Nanobody designs against an actinomycete DUF3168 domain-containing protein

Target sequence: MVRMLPRVNRLLLDLLRPALAPVPVYSEQPDLSRDLPVVMARKVPGDGAPDPRFLDRCLVDVQCWHSSDADTDDLAETARVALVTAWRTQQIIGGLASIAGYTEISSPARIPDETTPKGVVRYQATYQLAIRPA

Starting nanobody, numbered sequentially along the chain: QVQLQESGGGLVQPGGSLRLSCAASGSTSGIIRMGWYRQVPGKERELVATIGLRGMTIFADSARGRFTISRGNAKNTVYLQMNNLKPEDTAVYYCWSLNVELGNRETWGQGTQVTVSS

Here is the predicted structure of the unmutated complex.
């Protein structure tokens, strides 16, 4: 009777890995000495408590690293377009779930960060998603 | 549906150059990336180069520095300029596209033969 929602991180990887291939996409902090360009996409704590049987509302963090501002911007925009289009077209992701709601909390923007390695550019975006089982 | 049509393959001597062209038609509004893969018989297809919405390029190590990729004015055409060709570049070259409006559908062309030999 209870339909299990997929983990949000798995859903994000199932959507973004095909859209960004061969750029690697991870759900945890990448090793920037080995992987560049690279993307991280993951669920972060959000508002309220979702009902895990029917809908998961969450904040999603997407970060992109590349060696130039123009290329990092392109990478981040490609990820954004994949997310918003999956919502607009009601794409069934991984055969298990769709994005039922989509809000850009913070659109992709460059993050000036002293901890980012020299020669690396970082973009960050935050999305609010509502996830529904297929 | 998206249709991809390649052209520009052929026979060339080592050190020579070729320019491949690919035109996309059909449901092209959702194409966010285009590029080229190649395949030697008996081996898996491998990346050569891709280009994104705003021009970000990705190259295989074997192509970096020798090949360039660009999109045409209408952005439904992609070109691969191949310079300093080597016998190991001999393969069937396939145009590739990714369409996010079709659920991240990959589309492949029929392929064009590139042969590098004396």
């Amino acid at each position: 009777m209870v339909r299990m929602l997929p983990r949000v991180n798995r859903l994000l990887l199932d959507l973004l890995r095909p859209a960004l291939a061969p750029v690697p996409v991870y759900s945890e902090q990448p090793d920037l000495s080995r992987d560049l360009p690279v993307v991280m996409a993951r669920k972060v704590p959000g508002d309220g408590a979702p009902d895990p049987r029917f809908l998961d509302r969450c904040l999603v963090d997407v970060q992109c690293w590349h060696s130039s501002d123009a290329d990092t911007d392109d990478l981040a925009e490609t990820a954004r377009v994949a997310l918003v289009t999956a919502w607009r077209t009601q794409q069934i992701i991984g055969g298990l779930a769709s994005i039922a709601g989509y809000t850009e909390i913070s659109s992709p923007a460059r993050i000036p960060d002293e901890t980012t390695p020299k020669g690396v550019v970082r973009y960050q975006a935050t999305y609010q998603l509502a996830i529904r089982p297929a | 549906q998206v249709q991809l049509q390649e052209s520009g393959g052929g026979l060339v001597q080592p050190g020579g150059s070729l320019r491949l062209s690919c035109a996309a038609s059909g449901s092209t509004s959702g194409i966010i990336r285009m590029g080229w893969y190649r395949q030697v018989p008996g081996k898996e297809r491998e990346l050569v180069a891709t280009i994104g919405l705003r021009g970000m390029t990705i190259f295989a190590d074997s192509a970096r520095g020798r090949f360039t990729i660009s999109r045409g004015n209408a952005k439904n055409t992609v070109y691969l300029q191949m310079n300093n060709l080597k016998p190991e570049d001999t393969a069937v070259y396939y145009c590739w596209s990714l369409n996010v409006e079709l659920g991240n559908r990959e589309t492949w062309g029929q392929g064009t033969q590139v042969t590098v030999s004396s």

All structures and binding changes described here are computational predictions, not experimental observations.

The first design makes two swaps in the starting nanobody, which serves as the reference: Arg54Phe + Glu101Asn. Arg54, in CDR2, forms salt bridges with the target's Asp73 and Glu77 and lies against Asp74. Glu101, in CDR3, pairs with the target's Arg88 and rests on Thr85. Predicted affinity drops sharply relative to the reference, and no reliable complex emerges. Both swaps remove a charge that complements the target, so either could be responsible.

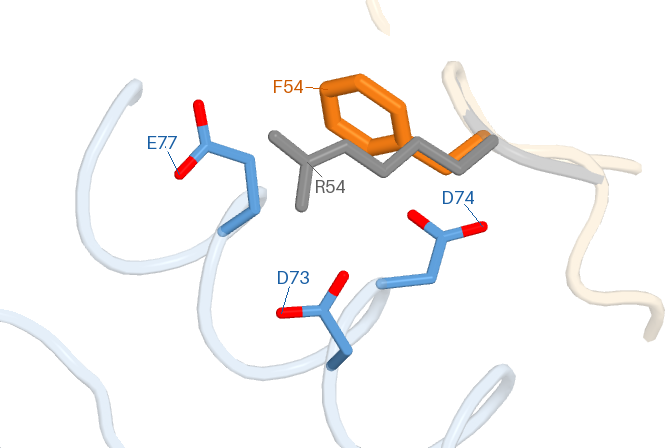
Arg54Phe overlaid on the reference pose near target Asp73, Asp74 and Glu77, with the old side chain gray, the new one orange and the target's residues blue. Each close-up shows one of several predicted models, with close polar atoms joined by dashes; the discussion ignores those that don't recur across predictions.

Next comes Arg54Glu + Met56Asn. Alongside the salt bridges of Arg54, the binder's Met56 packs against target His66, Asp71, Asp74 and Leu75. It would seem that the pair leaves predicted affinity far lower, with the binding mode uncertain. Glutamate would face an acidic patch that repels it, and asparagine offers less nonpolar surface than methionine, though the two effects cannot be separated.

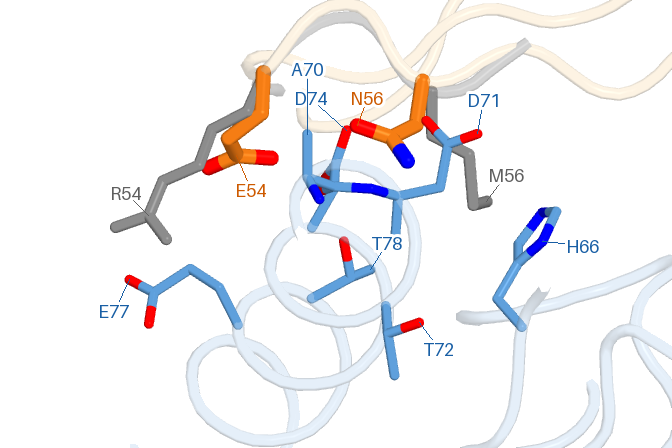
Arg54Glu + Met56Asn overlaid on the reference pose, with target His66, Asp71, Asp74 and Glu77.

Leu53Asp changes a CDR2 residue that only grazes the target's Asp74 and Val81. Computed affinity following this swap turns out much lower, and the nanobody has no dependable placement. Losing such light contacts hardly explains that. More likely, a carboxylate is unwelcome between an acidic residue and a hydrophobic one.

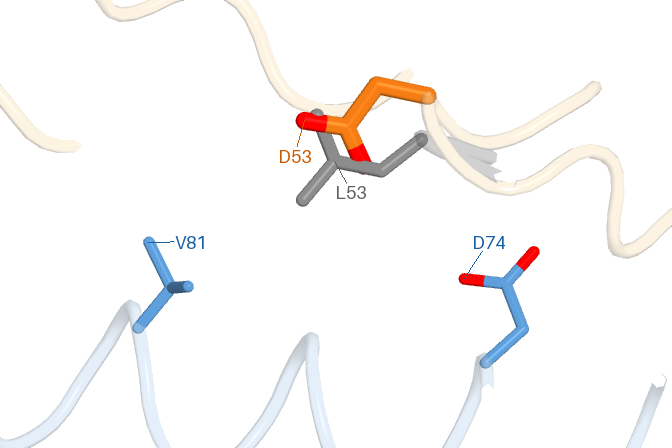
Leu53Asp overlaid on the reference pose, beside target Asp74 and Val81.

In CDR1, the swap is Arg33Met. Arg33 hydrogen-bonds to the backbone of target Ala19 and Ala21, where a helix gives way to a loop, and leans on Leu20. Predicted affinity falls steeply relative to the reference, leaving no trustworthy pose. Methionine keeps a long, flexible side chain but cannot donate hydrogen bonds to backbone carbonyls, which suggests that arginine's polar tip is what matters.

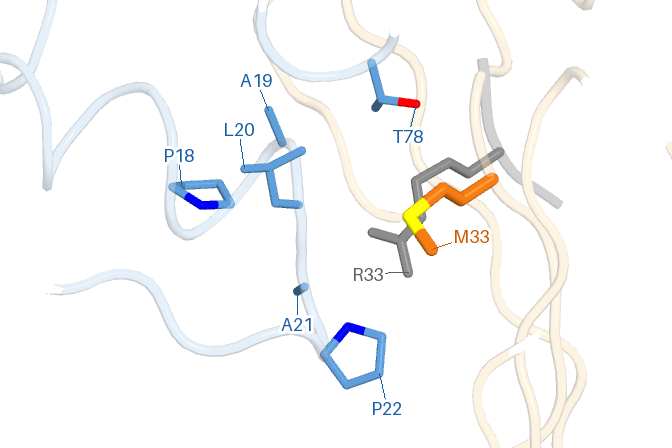
Arg33Met with target Ala19, Leu20, Ala21 and their neighbors.

Gly55Ser adds a small side chain to a CDR2 residue whose backbone hydrogen-bonds to the target's Asp74. This appears to leave modelled affinity about where it was, and the reference is unchanged. Ser55 keeps the backbone bond, and the binder's Leu53 now settles against target Glu77. Since the contact at 55 runs through the main chain, serine probably just fits without adding much.

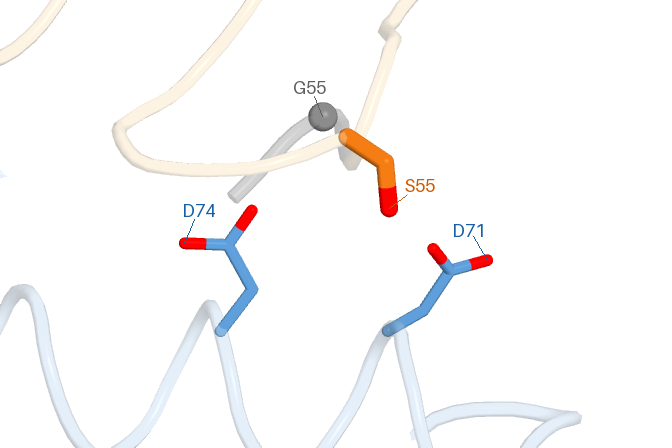
Gly55Ser beside target Asp71 and Asp74.

Val100Tyr alters CDR3 where valine sits against Ala82 and Thr85 on a target helix. Predicted affinity following the swap turns out far lower, without a convincing bound arrangement. Valine's compact, nonpolar side chain suits close packing on these small residues, and a tyrosine ring is probably too large for the space.

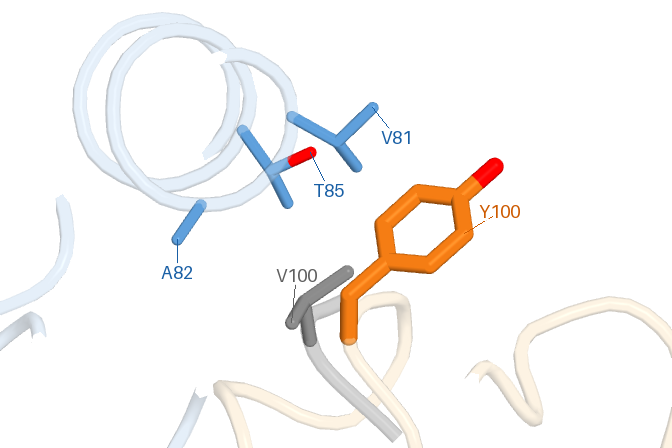
Val100Tyr facing target Val81, Ala82 and Thr85.

The next design carries Leu53Ile, at the position that brushes target Asp74 and Val81. Computed affinity roughly matches the reference, so leucine stays. Ile53 makes similarly light contact, now with Asp74 and Thr78. Set beside the aspartate result, this suggests that size and nonpolar character matter more here than exact branching.

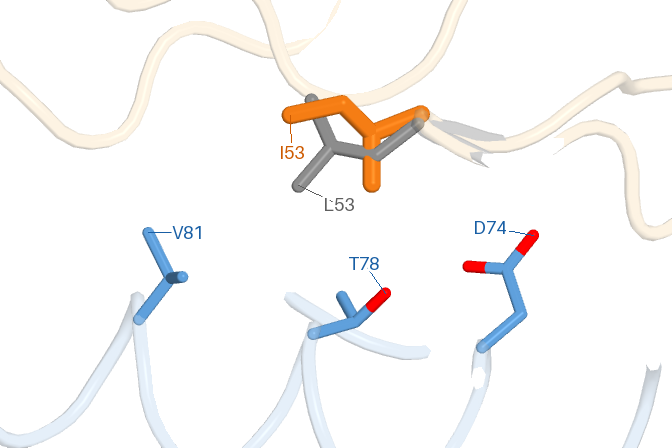
Leu53Ile with target Asp74, Thr78 and Val81.

Asn104Leu replaces a CDR3 side chain that hydrogen-bonds to the backbone of the target's Leu15. It would seem that the swap leaves predicted affinity lower. Leu104 nestles against Leu15, Pro18 and Ala19 but cannot make that bond. The added hydrophobic packing apparently does not repay the loss of a well-placed polar contact.

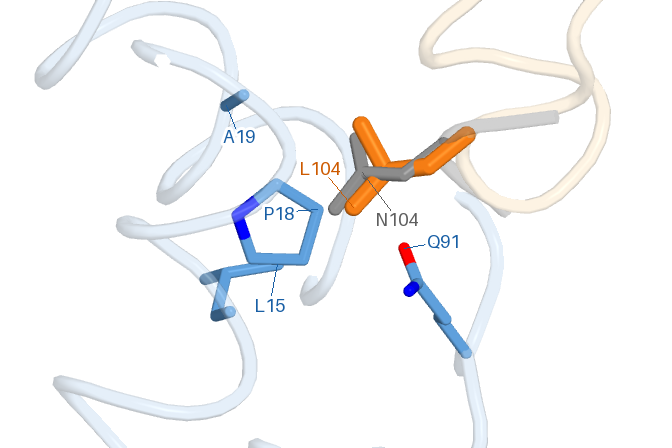
Asn104Leu near target Leu15, Pro18, Ala19 and Gln91.

Arg54Gly + Glu101Leu returns to the binder residues that pair with target Asp73 and Glu77 on one side and Arg88 on the other. Modelled affinity following these swaps turns out much lower, and the docking is unresolved. Glycine removes the side chain facing the acidic patch, while leucine could still cover Thr85 but cannot form a salt bridge. The loss cannot be assigned to either alone.

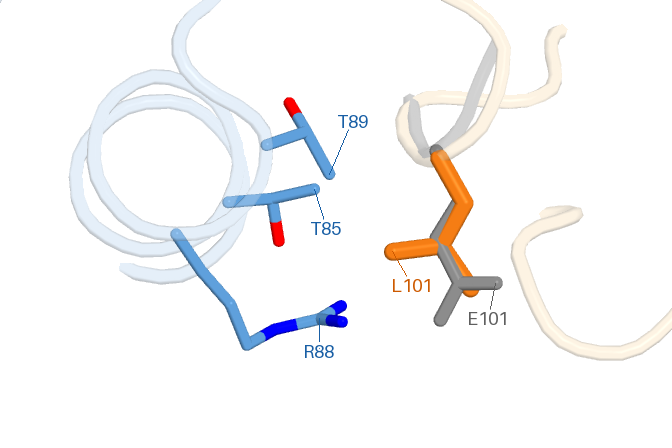
Glu101Leu overlaid on the reference pose, near target Thr85, Arg88 and Thr89.

Arg54Lys changes only the residue that bridges to target Asp73 and Glu77 and lies along Asp74. Predicted affinity increases relative to the reference, and this design takes its place. Lys54 keeps the salt bridge to Asp73, the backbone hydrogen bond to Asp74 and the packing on Asp74 and Glu77, but gives up the bridge to Glu77. The neighboring Leu53 gains a backbone hydrogen bond to Asp74 and packs against Glu77. The slimmer lysine may let CDR2 sit closer to the helix while still supplying a positive charge.

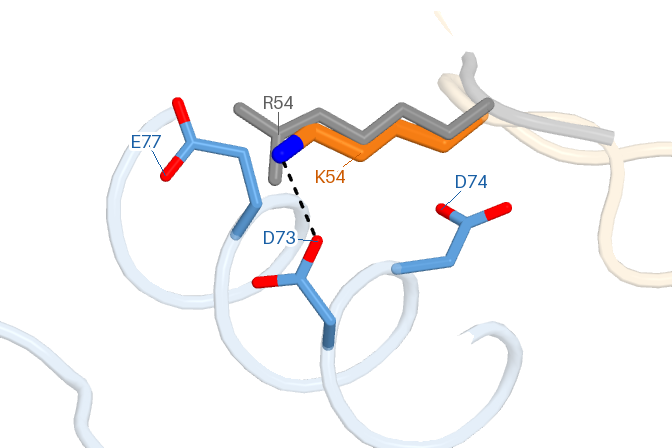
Arg54Lys facing target Asp73, Asp74 and Glu77.

With Lys54 in place, the next design adds Gly52Tyr + Met56Leu. Gly52, in CDR2, scarcely reaches the target's Asp74, while Met56 lies against His66, Asp71, Asp74 and Leu75. The pair appears to leave predicted affinity higher, and the design becomes the reference. Tyr52 hydrogen-bonds to the backbone of target Leu20 and Ala21 and packs on Leu20 and Leu75, while the binder's Arg33 loses its packing on Leu20. Leu56 retains methionine's contacts except for His66. The ring plausibly fills space that glycine left empty, with its hydroxyl satisfying the target backbone, but neither swap is tested alone.

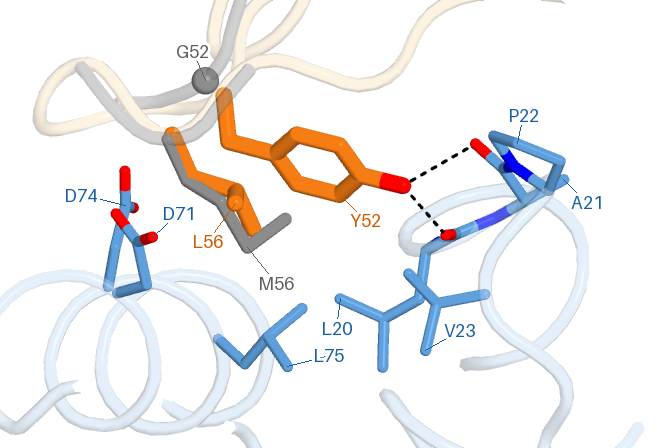
Gly52Tyr + Met56Leu with target Leu20, Ala21, Asp71, Asp74 and Leu75.

Leu53Asp is now tried on this reference, where leucine packs against target Glu77, Thr78 and Val81 and bonds to Asp74 through its backbone. Computed affinity following the swap turns out far lower, with no credible complex. As before, the likely cause is a negative charge placed near the target's carboxylates, here at the additional cost of close nonpolar packing.

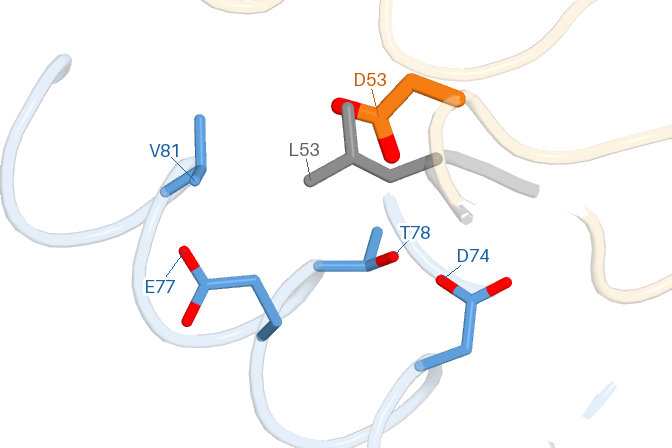
Leu53Asp overlaid on the reference pose, with target Asp74, Glu77, Thr78 and Val81.

Another design combines Tyr52Gly + Asn104Leu. Tyr52 covers target Leu20 and Leu75 and bonds to the backbone of Leu20 and Ala21, while Asn104 bonds to that of Leu15. Predicted affinity decreases greatly relative to the reference, and the pose is in doubt. Both swaps remove hydrogen bonds to the same stretch of target backbone. Asn104Leu was already unfavorable alone in the starting nanobody, so the drop cannot be attributed solely to the missing tyrosine.

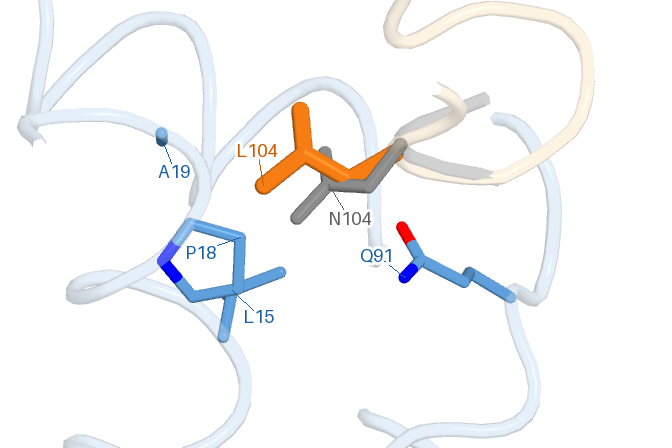
Asn104Leu overlaid on the reference pose, near target Leu15, Pro18, Ala19 and Gln91.

In Leu56Val + Gly103Ser, the leucine being replaced packs on target Asp71, Asp74 and Leu75, and the CDR3 glycine makes only glancing contact with Gln91. It would seem that these swaps leave modelled affinity much lower, with no well-defined binding mode. Valine may be too short to reach Leu75, or serine may disfavor a loop shape that glycine allows. The contacts do not distinguish these explanations.

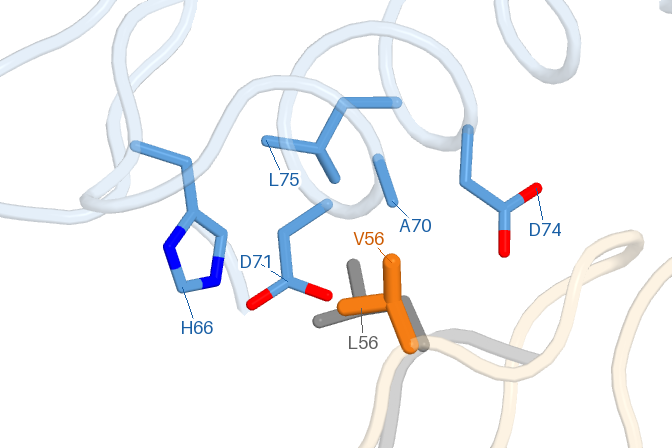
Leu56Val among target His66, Asp71, Asp74 and Leu75.

Leu53Val + Glu101Asp shortens two binder side chains. Leu53 packs against target Glu77, Thr78 and Val81, and Glu101 in this reference rests on Thr85 without its earlier salt bridge. Predicted affinity following the pair turns out far lower. Val53 keeps the backbone bond to Asp74 and the packing on Glu77 and Thr78 but no longer reaches Val81. Asp101 forms a salt bridge with Arg88 but leaves Thr85. Elsewhere, the binder's Val100 loses target Ala82, and Leu56 picks up His66. Thinner packing along the helix may outweigh the new salt bridge, though either swap could be the cause.

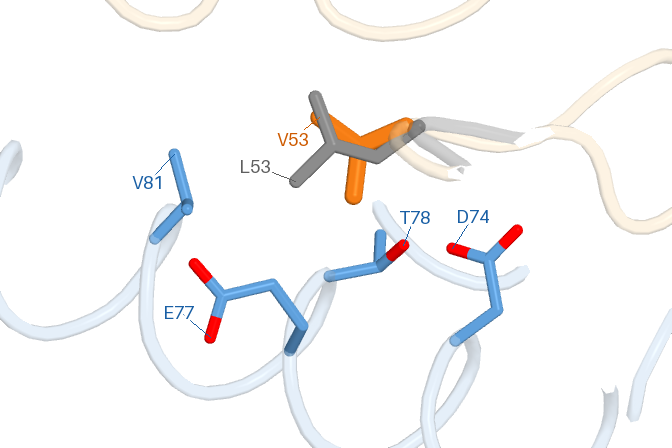
Leu53Val with target Asp74, Glu77, Thr78 and Val81.

The best design overall carries Gly52Tyr + Arg54Lys + Met56Leu. It has a confidently modelled interface and is predicted to bind far better than the starting nanobody.

Final sequence: QVQLQESGGGLVQPGGSLRLSCAASGSTSGIIRMGWYRQVPGKERELVATIYLKGLTIFADSARGRFTISRGNAKNTVYLQMNNLKPEDTAVYYCWSLNVELGNRETWGQGTQVTVSS

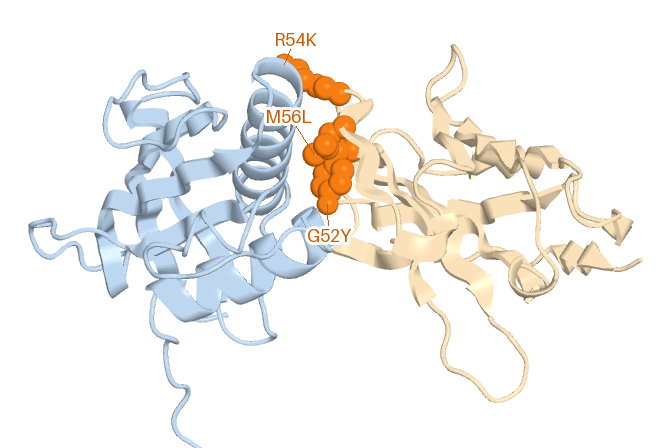
The final complex, with the target pale blue, the binder pale orange and the side chains that differ from the start shown as orange spheres.

Against this target, the predictions favor a CDR2 that sits close along the helix bearing Asp74, with backbone hydrogen bonds from binder positions 53 to 56. Position 54 does best with a positive charge facing the target's Asp73 and Glu77, lysine more so than arginine. Position 53 suits leucine, with isoleucine comparable in the starting design, and 55 accepts glycine or serine. Tyrosine at 52 and leucine at 56 are favored as a pair, both reaching target Leu75.

The target backbone from Leu15 to Ala21 calls for side chains that can hydrogen-bond to it, supplied by the binder's Arg33, Tyr52 and Asn104. In CDR3, compact Val100 suits target Ala82 and Thr85. Glutamate is retained at 101, although it is never changed alone and its salt bridge to Arg88 is absent from the final model.

The predictions disfavor aspartate at 53, a bulky ring at 100 and nonpolar replacements at 33 or 104. On the weaker evidence of paired swaps, they also argue against removing the positive charge at 54 or shortening the side chains at 53 and 56.